Target, 3-hydroxyacyl-CoA dehydrogenase from Microbacteriaceae: MISFPAVVDILDTDQPFTEAQSILESLTLCVLEVLAGVRDLDQVARWVSEDVYHHLMQRVVLSARARQVKGERLIRPTFTIGRTVHSEPVPGVIEGVVIVHGKARTRAVALRLERLETRWRASAINVL

Starting minibinder: DDDDDDEKDEMEALKMLIKQYKKLKKEIKKNKDDKSPSGKIGYFKTLLEFLKRMIKVIKKELSD

The predicted pose of the binder on its target:
Amino acid sequence: MISFPAVVDILDTDQPFTEAQSILESLTLCVLEVLAGVRDLDQVARWVSEDVYHHLMQRVVLSARARQVKGERLIRPTFTIGRTVHSEPVPGVIEGVVIVHGKARTRAVALRLERLETRWRASAINVL
Amino acid sequence: DDDDDDEKDEMEALKMLIKQYKKLKKEIKKNKDDKSPSGKIGYFKTLLEFLKRMIKVIKKELSD
């Protein structure tokens, strides 16, 4: 599990693309924590587009509703990062899929990140 | 060796990407059939092209 201050350092940086895997993996873990209800969506808002923010908000509401119906408590999930596949389709863009192994199942998150002046911003996030 | 685990993960990612691609295509068609204007159609079409690119990338990783 990567700490949130390290996530800020990774996503708000002028570091080269050689860190593409870390960028993708850091945001993926934050997004999965948001969907699990243990991280506030607003904590990641600066790294996502308005469209992504609205899409994640809908997913957060649905996930919270599902937990309520099942009577489930909020539990910080335990994840193991598997394979991360990425590419640079054009300069300043990273696209990738991060495989995440949980207790019950393997999940995948697809992300498209665009370089802004001093940070990355996701223009697409799809939790598969 | 990590190569076997990577190939398994890549195969699972490919299956999930294709499934999601098909699901998103149906969602775009459903919105068009509902005749409702939606600011989300542009984003969904962007997602569709993005998922298509990732499917190609994963297929290339599996082909070596």
């Amino acid at each position: 599990m990567i700490s949130f201050p390290a996530v800020v350092d990774i996503l708000d940086t002028d570091q080269p693309f050689t860190e593409a895997q870390s960028i993708l993996e850091s945001l993926t873990l934050c997004v999965l924590e948001v969907l699990a209800g243990v991280r506030d969506l607003d904590q990641v808002a600066r790294w996502v587009s308005e469209d992504v923010y609205h899409h994640l908000m809908q997913r957060v509401v649905l996930s919270a509703r599902a937990r309520q119906v099942k009577g489930e408590r909020l539990i910080r999930p335990t994840f193991t990062i598997g394979r991360t596949v990425h590419s640079e389709p054009v300069p300043g863009v990273i696209e990738g899929v991060v495989i995440v192994h949980g207790k019950a199942r393997t999940r995948a998150v697809a992300l498209r990140l665009e370089r802004l002046e001093t940070r990355w911003r996701a223009s697409a996030i799809n939790v598969l | 060796d990590d190569d076997d685990d990577d190939e398994k993960d890549e195969m699972e990612a490919l299956k999930m990407l294709i499934k999601q691609y098909k699901k998103l295509k149906k969602e775009i068609k459903k919105n068009k059939d509902d005749k409702s204007p939606s600011g989300k159609i542009g984003y969904f079409k962007t997602l569709l092209e993005f998922l298509k690119r990732m499917i190609k990338v994963i297929k290339k990783e599996l082909s070596d």

All structures and binding effects described here were predicted by computation, and none was measured.

The first variant changed binder phenylalanine 50 to isoleucine and glutamate 61 to histidine, both in helix 2. Computed binding stayed about the same. Phe50 had rested against the target's Glu95, Ala110, Leu111, Arg112 and Ala124, whereas the smaller isoleucine reached only Glu95 and Arg112. His61 gave up a salt bridge to target Arg83. New contacts from binder Glu10 and Met54 to target Val85 may have offset these losses. The starting design remained the template, the best design so far and the basis for the next variant.

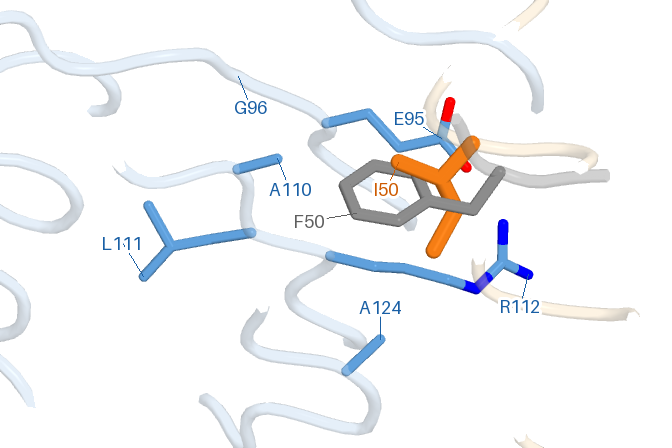
Phenylalanine 50 to isoleucine near target Glu95, Ala110 and Arg112, with the old side chain gray, the new one orange and target residues blue. Only one of the repeated predictions is pictured each time, with dashes for its possible hydrogen bonds; the text follows the consensus of the predictions, so the two can differ.

Changing glutamate 10 to leucine and arginine 53 to phenylalanine made the modelled interaction far weaker. Glu10, in helix 1, had formed a salt bridge with target Arg83, and Arg53, in helix 2, with target Glu95. Leu10 still touched Arg83, and Phe53 lay against target Ser87, Pro89 and Glu95, but neither could pair with a charge. Nonpolar contact was probably a poor exchange here, although the two effects could not be separated.

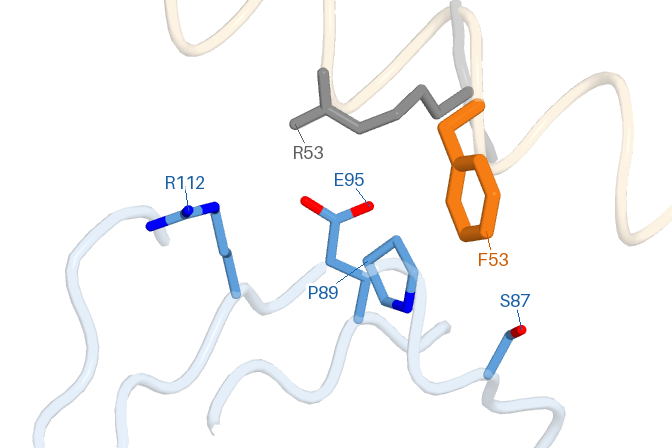
Arginine 53 to phenylalanine, with target Ser87, Pro89, Glu95 and Arg112.

A variant combining glutamate 12 to proline with tyrosine 43 to isoleucine was predicted to bind far worse. In the template, Glu12 only grazed target Thr106, while Tyr43 in helix 2 sat against target Asp51, Val52, His55 and Ala124. The variant could not be placed reliably on the target. Proline may have disrupted helix 1, and isoleucine may have been too short to replace the aromatic ring.

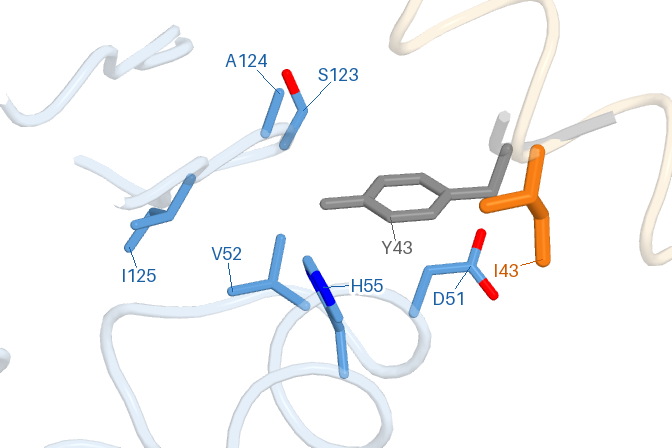
Tyrosine 43 to isoleucine, with the variant laid onto the template's pose beside target Asp51, Val52, His55 and Ala124.

Computed binding went down with the single substitution of aspartate 9 to tyrosine. From helix 1, Asp9 had hydrogen-bonded to the target's His101 and to the backbone of its Arg83, while also touching Ile99. Tyrosine lay against Ile99 and His101 but made neither bond. This suggested that the site favored a short hydrogen-bond acceptor over a large ring.

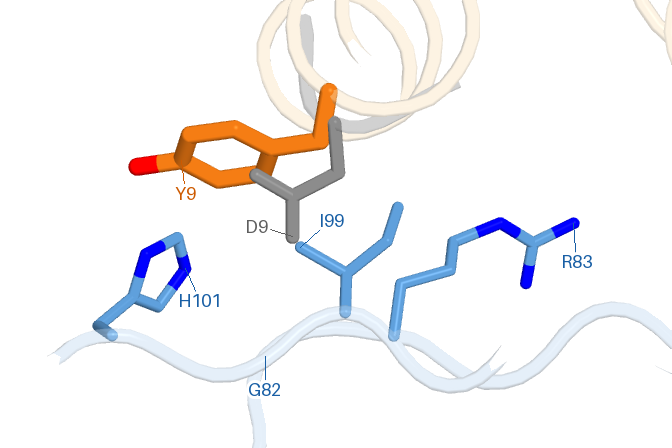
Aspartate 9 to tyrosine among target Gly82, Arg83, Ile99 and His101.

Together, methionine 16 to lysine and phenylalanine 50 to methionine were predicted to boost binding. Met16, in helix 1, had lain along target Thr106, Arg107, Ala108 and Leu128. Lysine kept the Leu128 contact and donated a hydrogen bond to the Thr106 backbone. Met50 met the same target residues as the ring it replaced, while binder Met54 gained contact with target Val85, and binder Ile58 with target Val97. The new bond or a closer fit of helix 2 could have contributed, but this variant did not distinguish them. Both substitutions were carried into the new template.

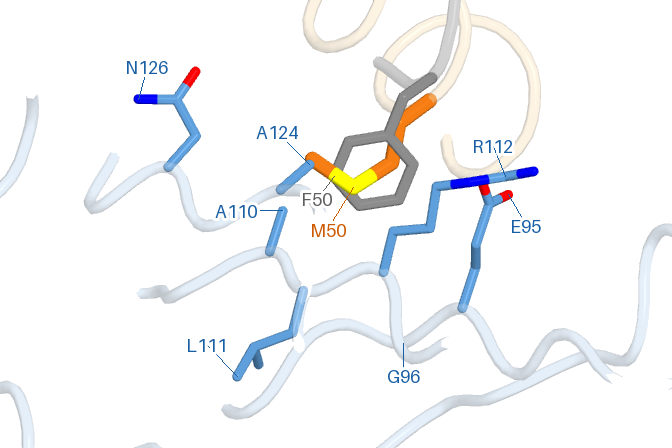
Phenylalanine 50 to methionine, facing target Glu95, Ala110, Leu111, Arg112 and Ala124.

With lysine 16 to asparagine and arginine 53 to methionine, computed binding fell sharply. No dependable bound arrangement emerged, so only the old contacts offered clues. Asparagine may have been too short to reach the backbone of target Thr106, and neutral methionine could not replace the salt bridge to target Glu95. Removing Arg53 had again accompanied a large loss, though again alongside another substitution.

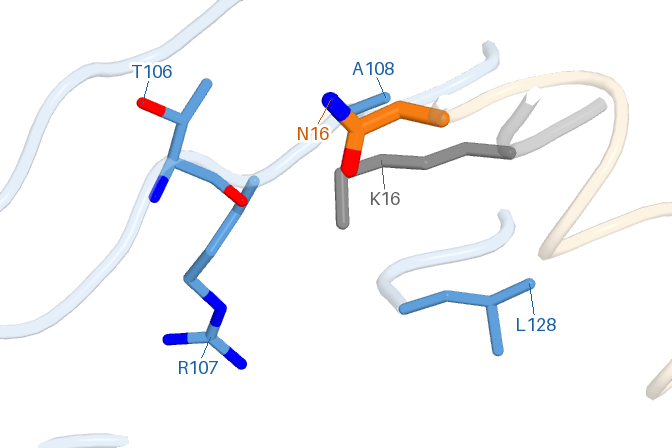
Lysine 16 to asparagine, with target Thr106, Arg107, Ala108 and Leu128.

Substituting lysine 15 to arginine left the modelled interaction essentially unchanged. Neither side chain made lasting contact with the target from this helix 1 position, and the positive charge was preserved, which probably explained the lack of effect. The template kept Lys15.

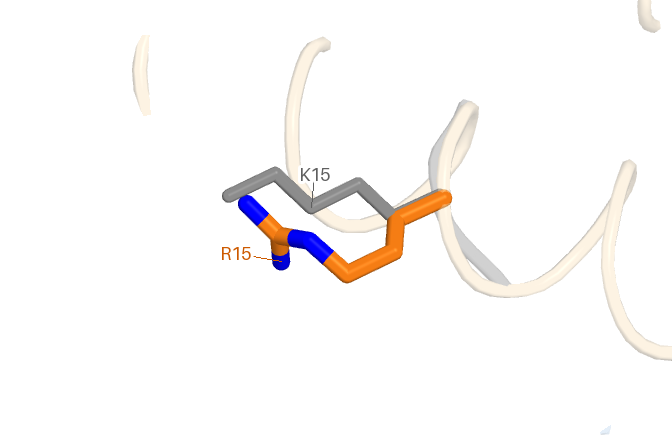
Lysine 15 to arginine, with no target residue near enough to be drawn.

The variant with leucine 47 to isoleucine was predicted to bind about as well as the template. Leu47, in helix 2, touched target Ala124 and Asn126, and its isomer retained only Asn126. The position apparently tolerated different branching in a nonpolar side chain of the same size, but the substitution was not kept.

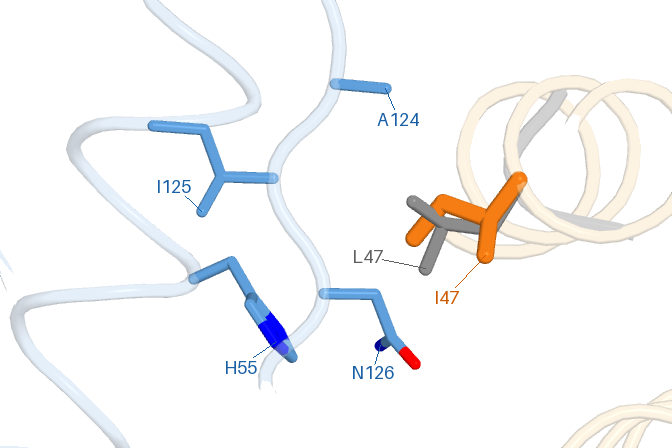
Leucine 47 to isoleucine beside target His55, Ala124, Ile125 and Asn126.

Reverting methionine 50 to phenylalanine was predicted to diminish binding. Both side chains touched target Glu95, Ala110, Leu111, Arg112 and Ala124, and the difference appeared farther along helix 2. There, binder Tyr43 lost contact with target His55 and Ala124, as well as its hydrogen bond to the backbone of target Ile125. Flexible methionine may have let the helix settle in a way that the rigid ring did not. Because Lys16 stayed in place, this variant isolated a benefit of Met50, which remained in the template.

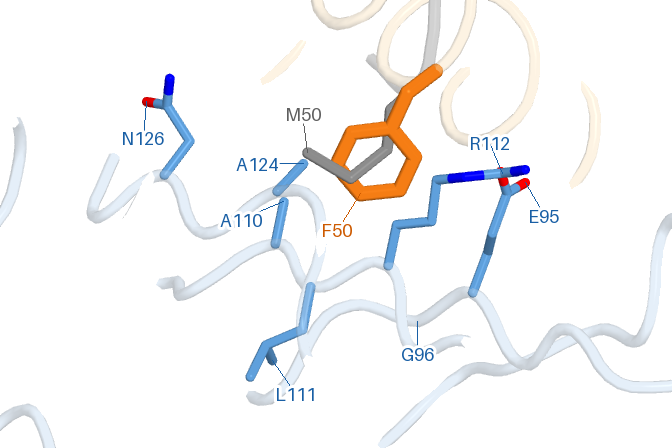
Methionine 50 to phenylalanine, with target Glu95, Ala110, Leu111, Arg112 and Ala124.

Changing aspartate 6 to glutamine made no clear difference to computed binding. Both residues leaned against target Arg83 from the start of helix 1. Asp6 had not formed a salt bridge there, so its negative charge seemed dispensable as long as the contact survived.

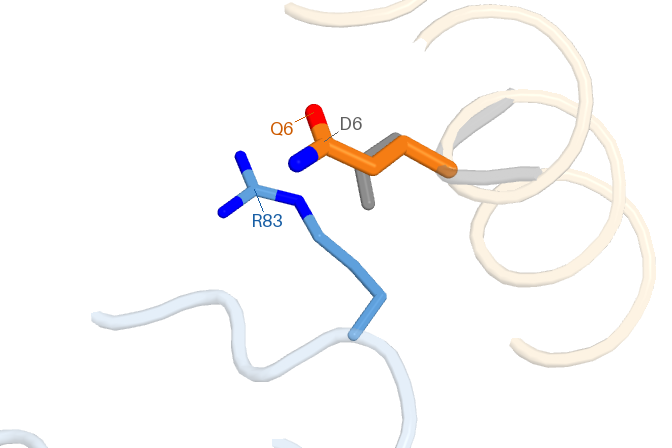
Aspartate 6 to glutamine next to target Arg83.

After leucine 17 to tryptophan was combined with methionine 50 to lysine, the modelled interaction became much weaker. Leu17, in helix 1, had fitted against target Val97 and Leu128, and Met50 had covered the patch around target Ala110. The variant's position on the target was too uncertain to read new contacts. Tryptophan may have been too bulky, while lysine would have brought a positive charge to a partly nonpolar surface beside target Arg112. Either could have caused the loss.

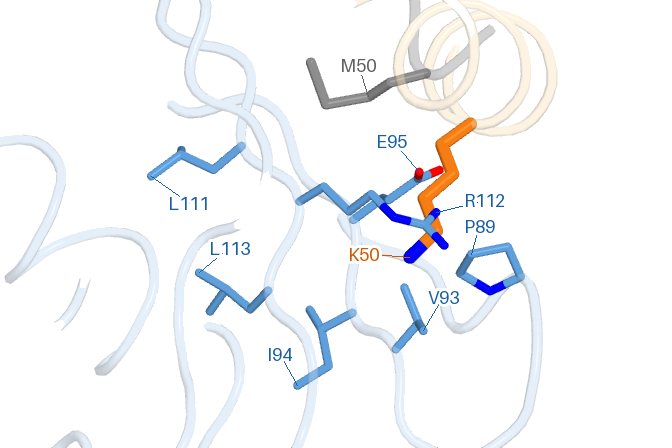
Methionine 50 to lysine, with the variant superimposed on the template's pose near target Glu95, Leu111 and Arg112.

A variant carrying leucine 47 to tyrosine was predicted to bind worse. Tyr47 kept contact with target Asn126 but not Ala124. Isoleucine had done the same without penalty, so the likelier cause lay in the surrounding changes. Binder Gln20 lost both its hydrogen bond and its packing with Asn126, while binder Tyr43 gained a bond to Asn126 and lost contact with target Val52. The larger ring appeared to unsettle its neighbors.

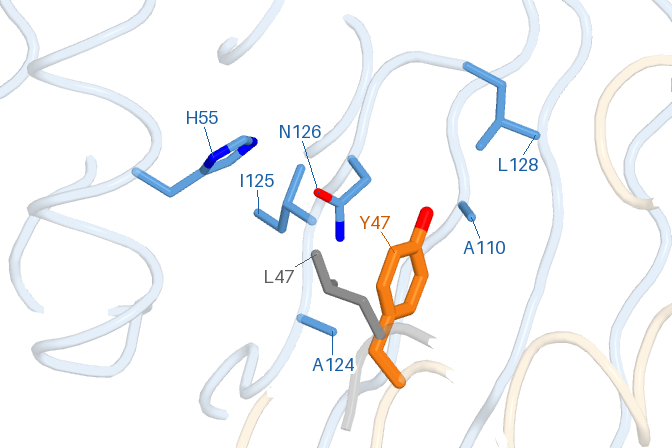
Leucine 47 to tyrosine among target His55, Ala124, Asn126 and Leu128.

With threonine 46 to leucine, computed binding held roughly steady. Thr46, in helix 2, had only brushed target Ala124, whereas the longer leucine settled against both Ala124 and target Arg112. The contacts did not explain why this extra packing brought no gain, and Thr46 was retained.

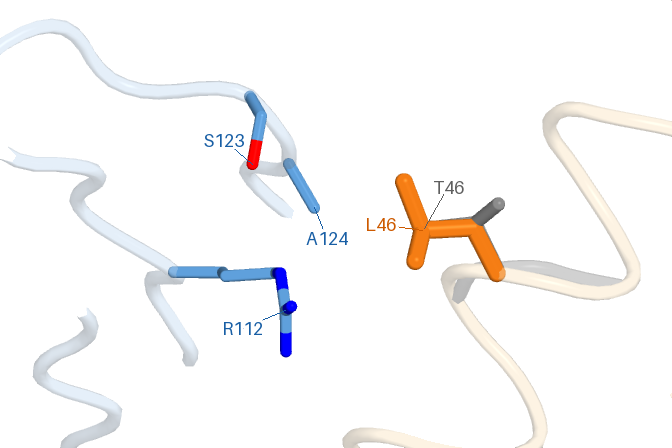
Threonine 46 to leucine, with target Arg112, Ser123 and Ala124.

Substituting leucine 51 to phenylalanine was predicted neither to boost nor to diminish binding appreciably. From helix 2, Leu51 had scarcely reached target Ala110, Asn126 and Leu128, and the ring made fuller contact with them. However, Asn126 lost its contacts with binder Gln20 and Leu47, including the Gln20 hydrogen bond. The gains and losses may have cancelled.

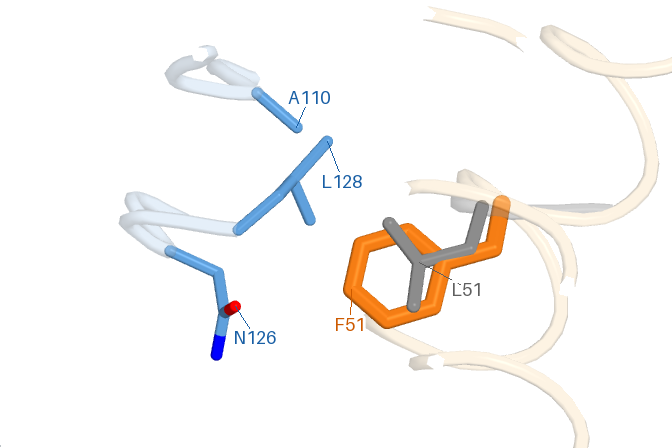
Leucine 51 to phenylalanine, facing target Ala110, Asn126 and Leu128.

Pairing leucine 51 to histidine with isoleucine 58 to tyrosine left the modelled interaction about as strong as before. His51 hydrogen-bonded to target Asn126 and touched Leu128. Tyr58, near the end of helix 2, preserved the contacts with target Val85 and Val97 and added a hydrogen bond to the Val97 backbone. Meanwhile, binder Gln20 lost its bond to Asn126, and binder Leu47 no longer touched that residue. New interactions again seemed to displace existing ones, and neither substitution was kept.

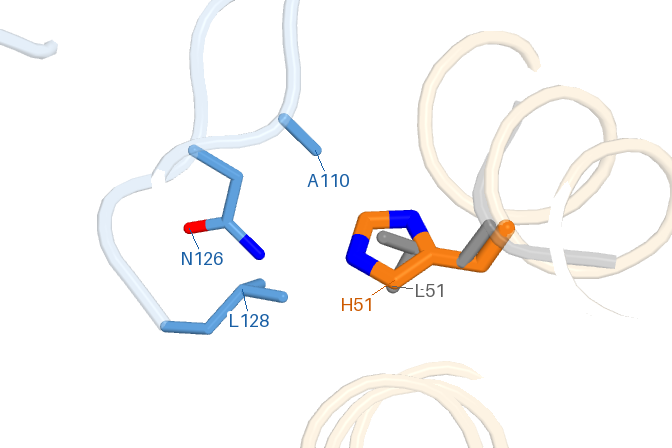
Leucine 51 to histidine beside target Ala110, Asn126 and Leu128.

Changing glutamate 10 to tyrosine and valine 57 to leucine sent computed binding down steeply. Tyr10 exchanged the salt bridge with target Arg83 for a hydrogen bond and reached target Val85. In helix 2, Val57 had only skimmed target Val85 and Ser87, whereas Leu57 pressed against Val85 and His86. Elsewhere, binder Asp9 lost its bond to the Arg83 backbone, and binder Leu47 and Met54 lost contact with target Asn126 and Val85, respectively. The missing charge pair and crowding around Val85 were both plausible causes.

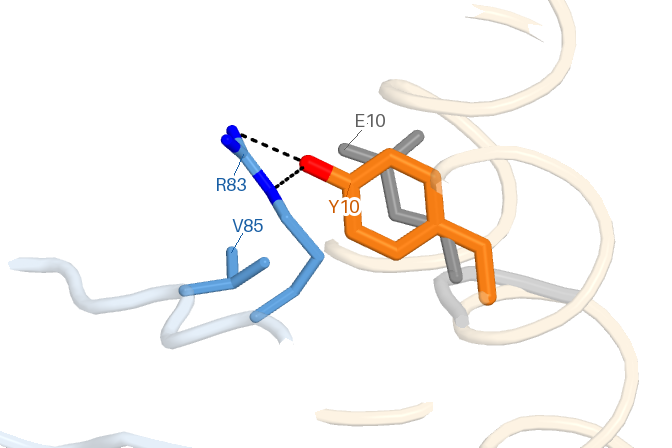
Glutamate 10 to tyrosine, with target Arg83 and Val85.

The variant with leucine 51 to alanine was predicted to bind much like the template. Alanine made no persistent target contact, and binder Glu12 picked up a contact with target Ile99. Since shrinking the side chain mattered as little as enlarging it, position 51 appeared to contribute little to the interface. The template kept leucine.

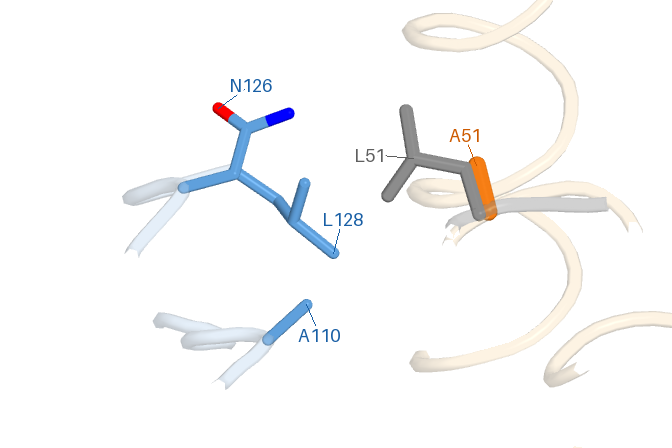
Leucine 51 to alanine near target Ala110, Asn126 and Leu128.

Substituting glycine 39 to arginine made the modelled interaction stronger. Gly39, early in helix 2, had no stable contact with the target. Arginine reached across to target Asp51, lying against it and forming a salt bridge, with no loss of contacts elsewhere. The added charge pair was the likeliest explanation, although replacing glycine may also have steadied the helix. This substitution was carried forward.

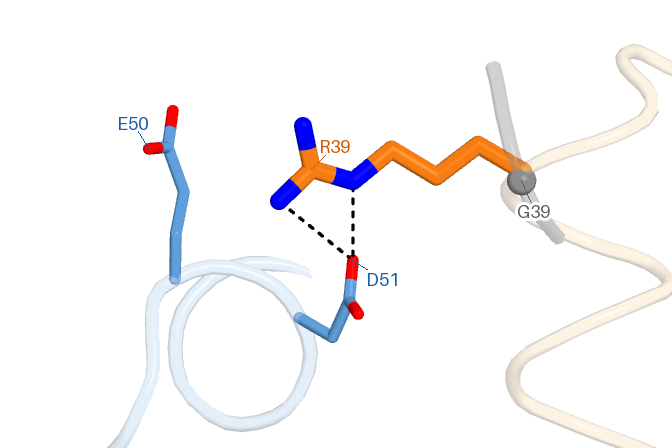
Glycine 39 to arginine, with target Glu50 and Asp51.

The best design overall carried methionine 16 to lysine, glycine 39 to arginine and phenylalanine 50 to methionine. It was predicted to bind better than the starting minibinder, and its interface was modelled with confidence.

Final minibinder: DDDDDDEKDEMEALKKLIKQYKKLKKEIKKNKDDKSPSRKIGYFKTLLEMLKRMIKVIKKELSD

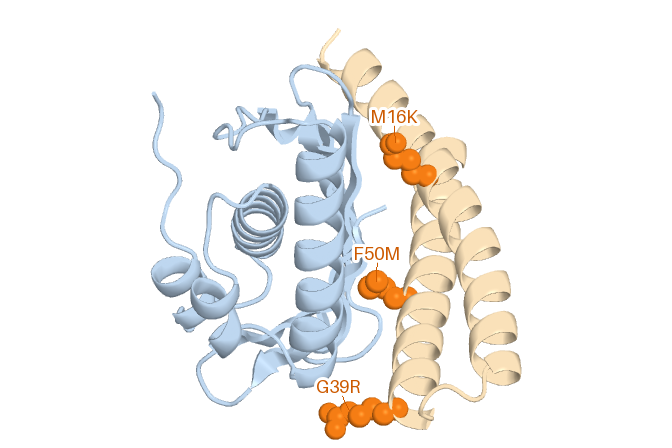
The whole final complex, with the target pale blue, the binder pale orange and the side chains that differ from the start as orange spheres.

Taken together, the predictions favored a binder that covered the target's strands with mostly nonpolar side chains and surrounded them with matched charges and hydrogen bonds. Binder Ala13, Leu17, Met54 and Ile58 covered the surface formed by target Val85, Val97, Ile99 and Leu128, although none was varied alone. Flexible methionine was preferred to phenylalanine at binder position 50, over target Ala110, and a medium aliphatic residue suited position 47. Binder Tyr43 spanned the target's helix at Asp51 to His55 and its strand at Ala124 and Ile125.

Among the binder's polar positions, the clearest preferences were for a short hydrogen-bond acceptor at 9, facing target Arg83 and His101, and for arginine at 39, facing target Asp51. Paired substitutions also pointed, less firmly, to an acid at 10 for target Arg83, a base at 53 for target Glu95 and a long donor such as lysine at 16 for the target's Thr106 backbone. Binder positions 6, 15, 46 and 51 tolerated the substitutions tried, without benefit. The predictions disfavored tyrosine at 9 or 47 and, most strongly, combinations that removed the charge at 10 or 53, joined a proline in helix 1 with loss of Tyr43, or put bulk at 17 together with a charge at 50.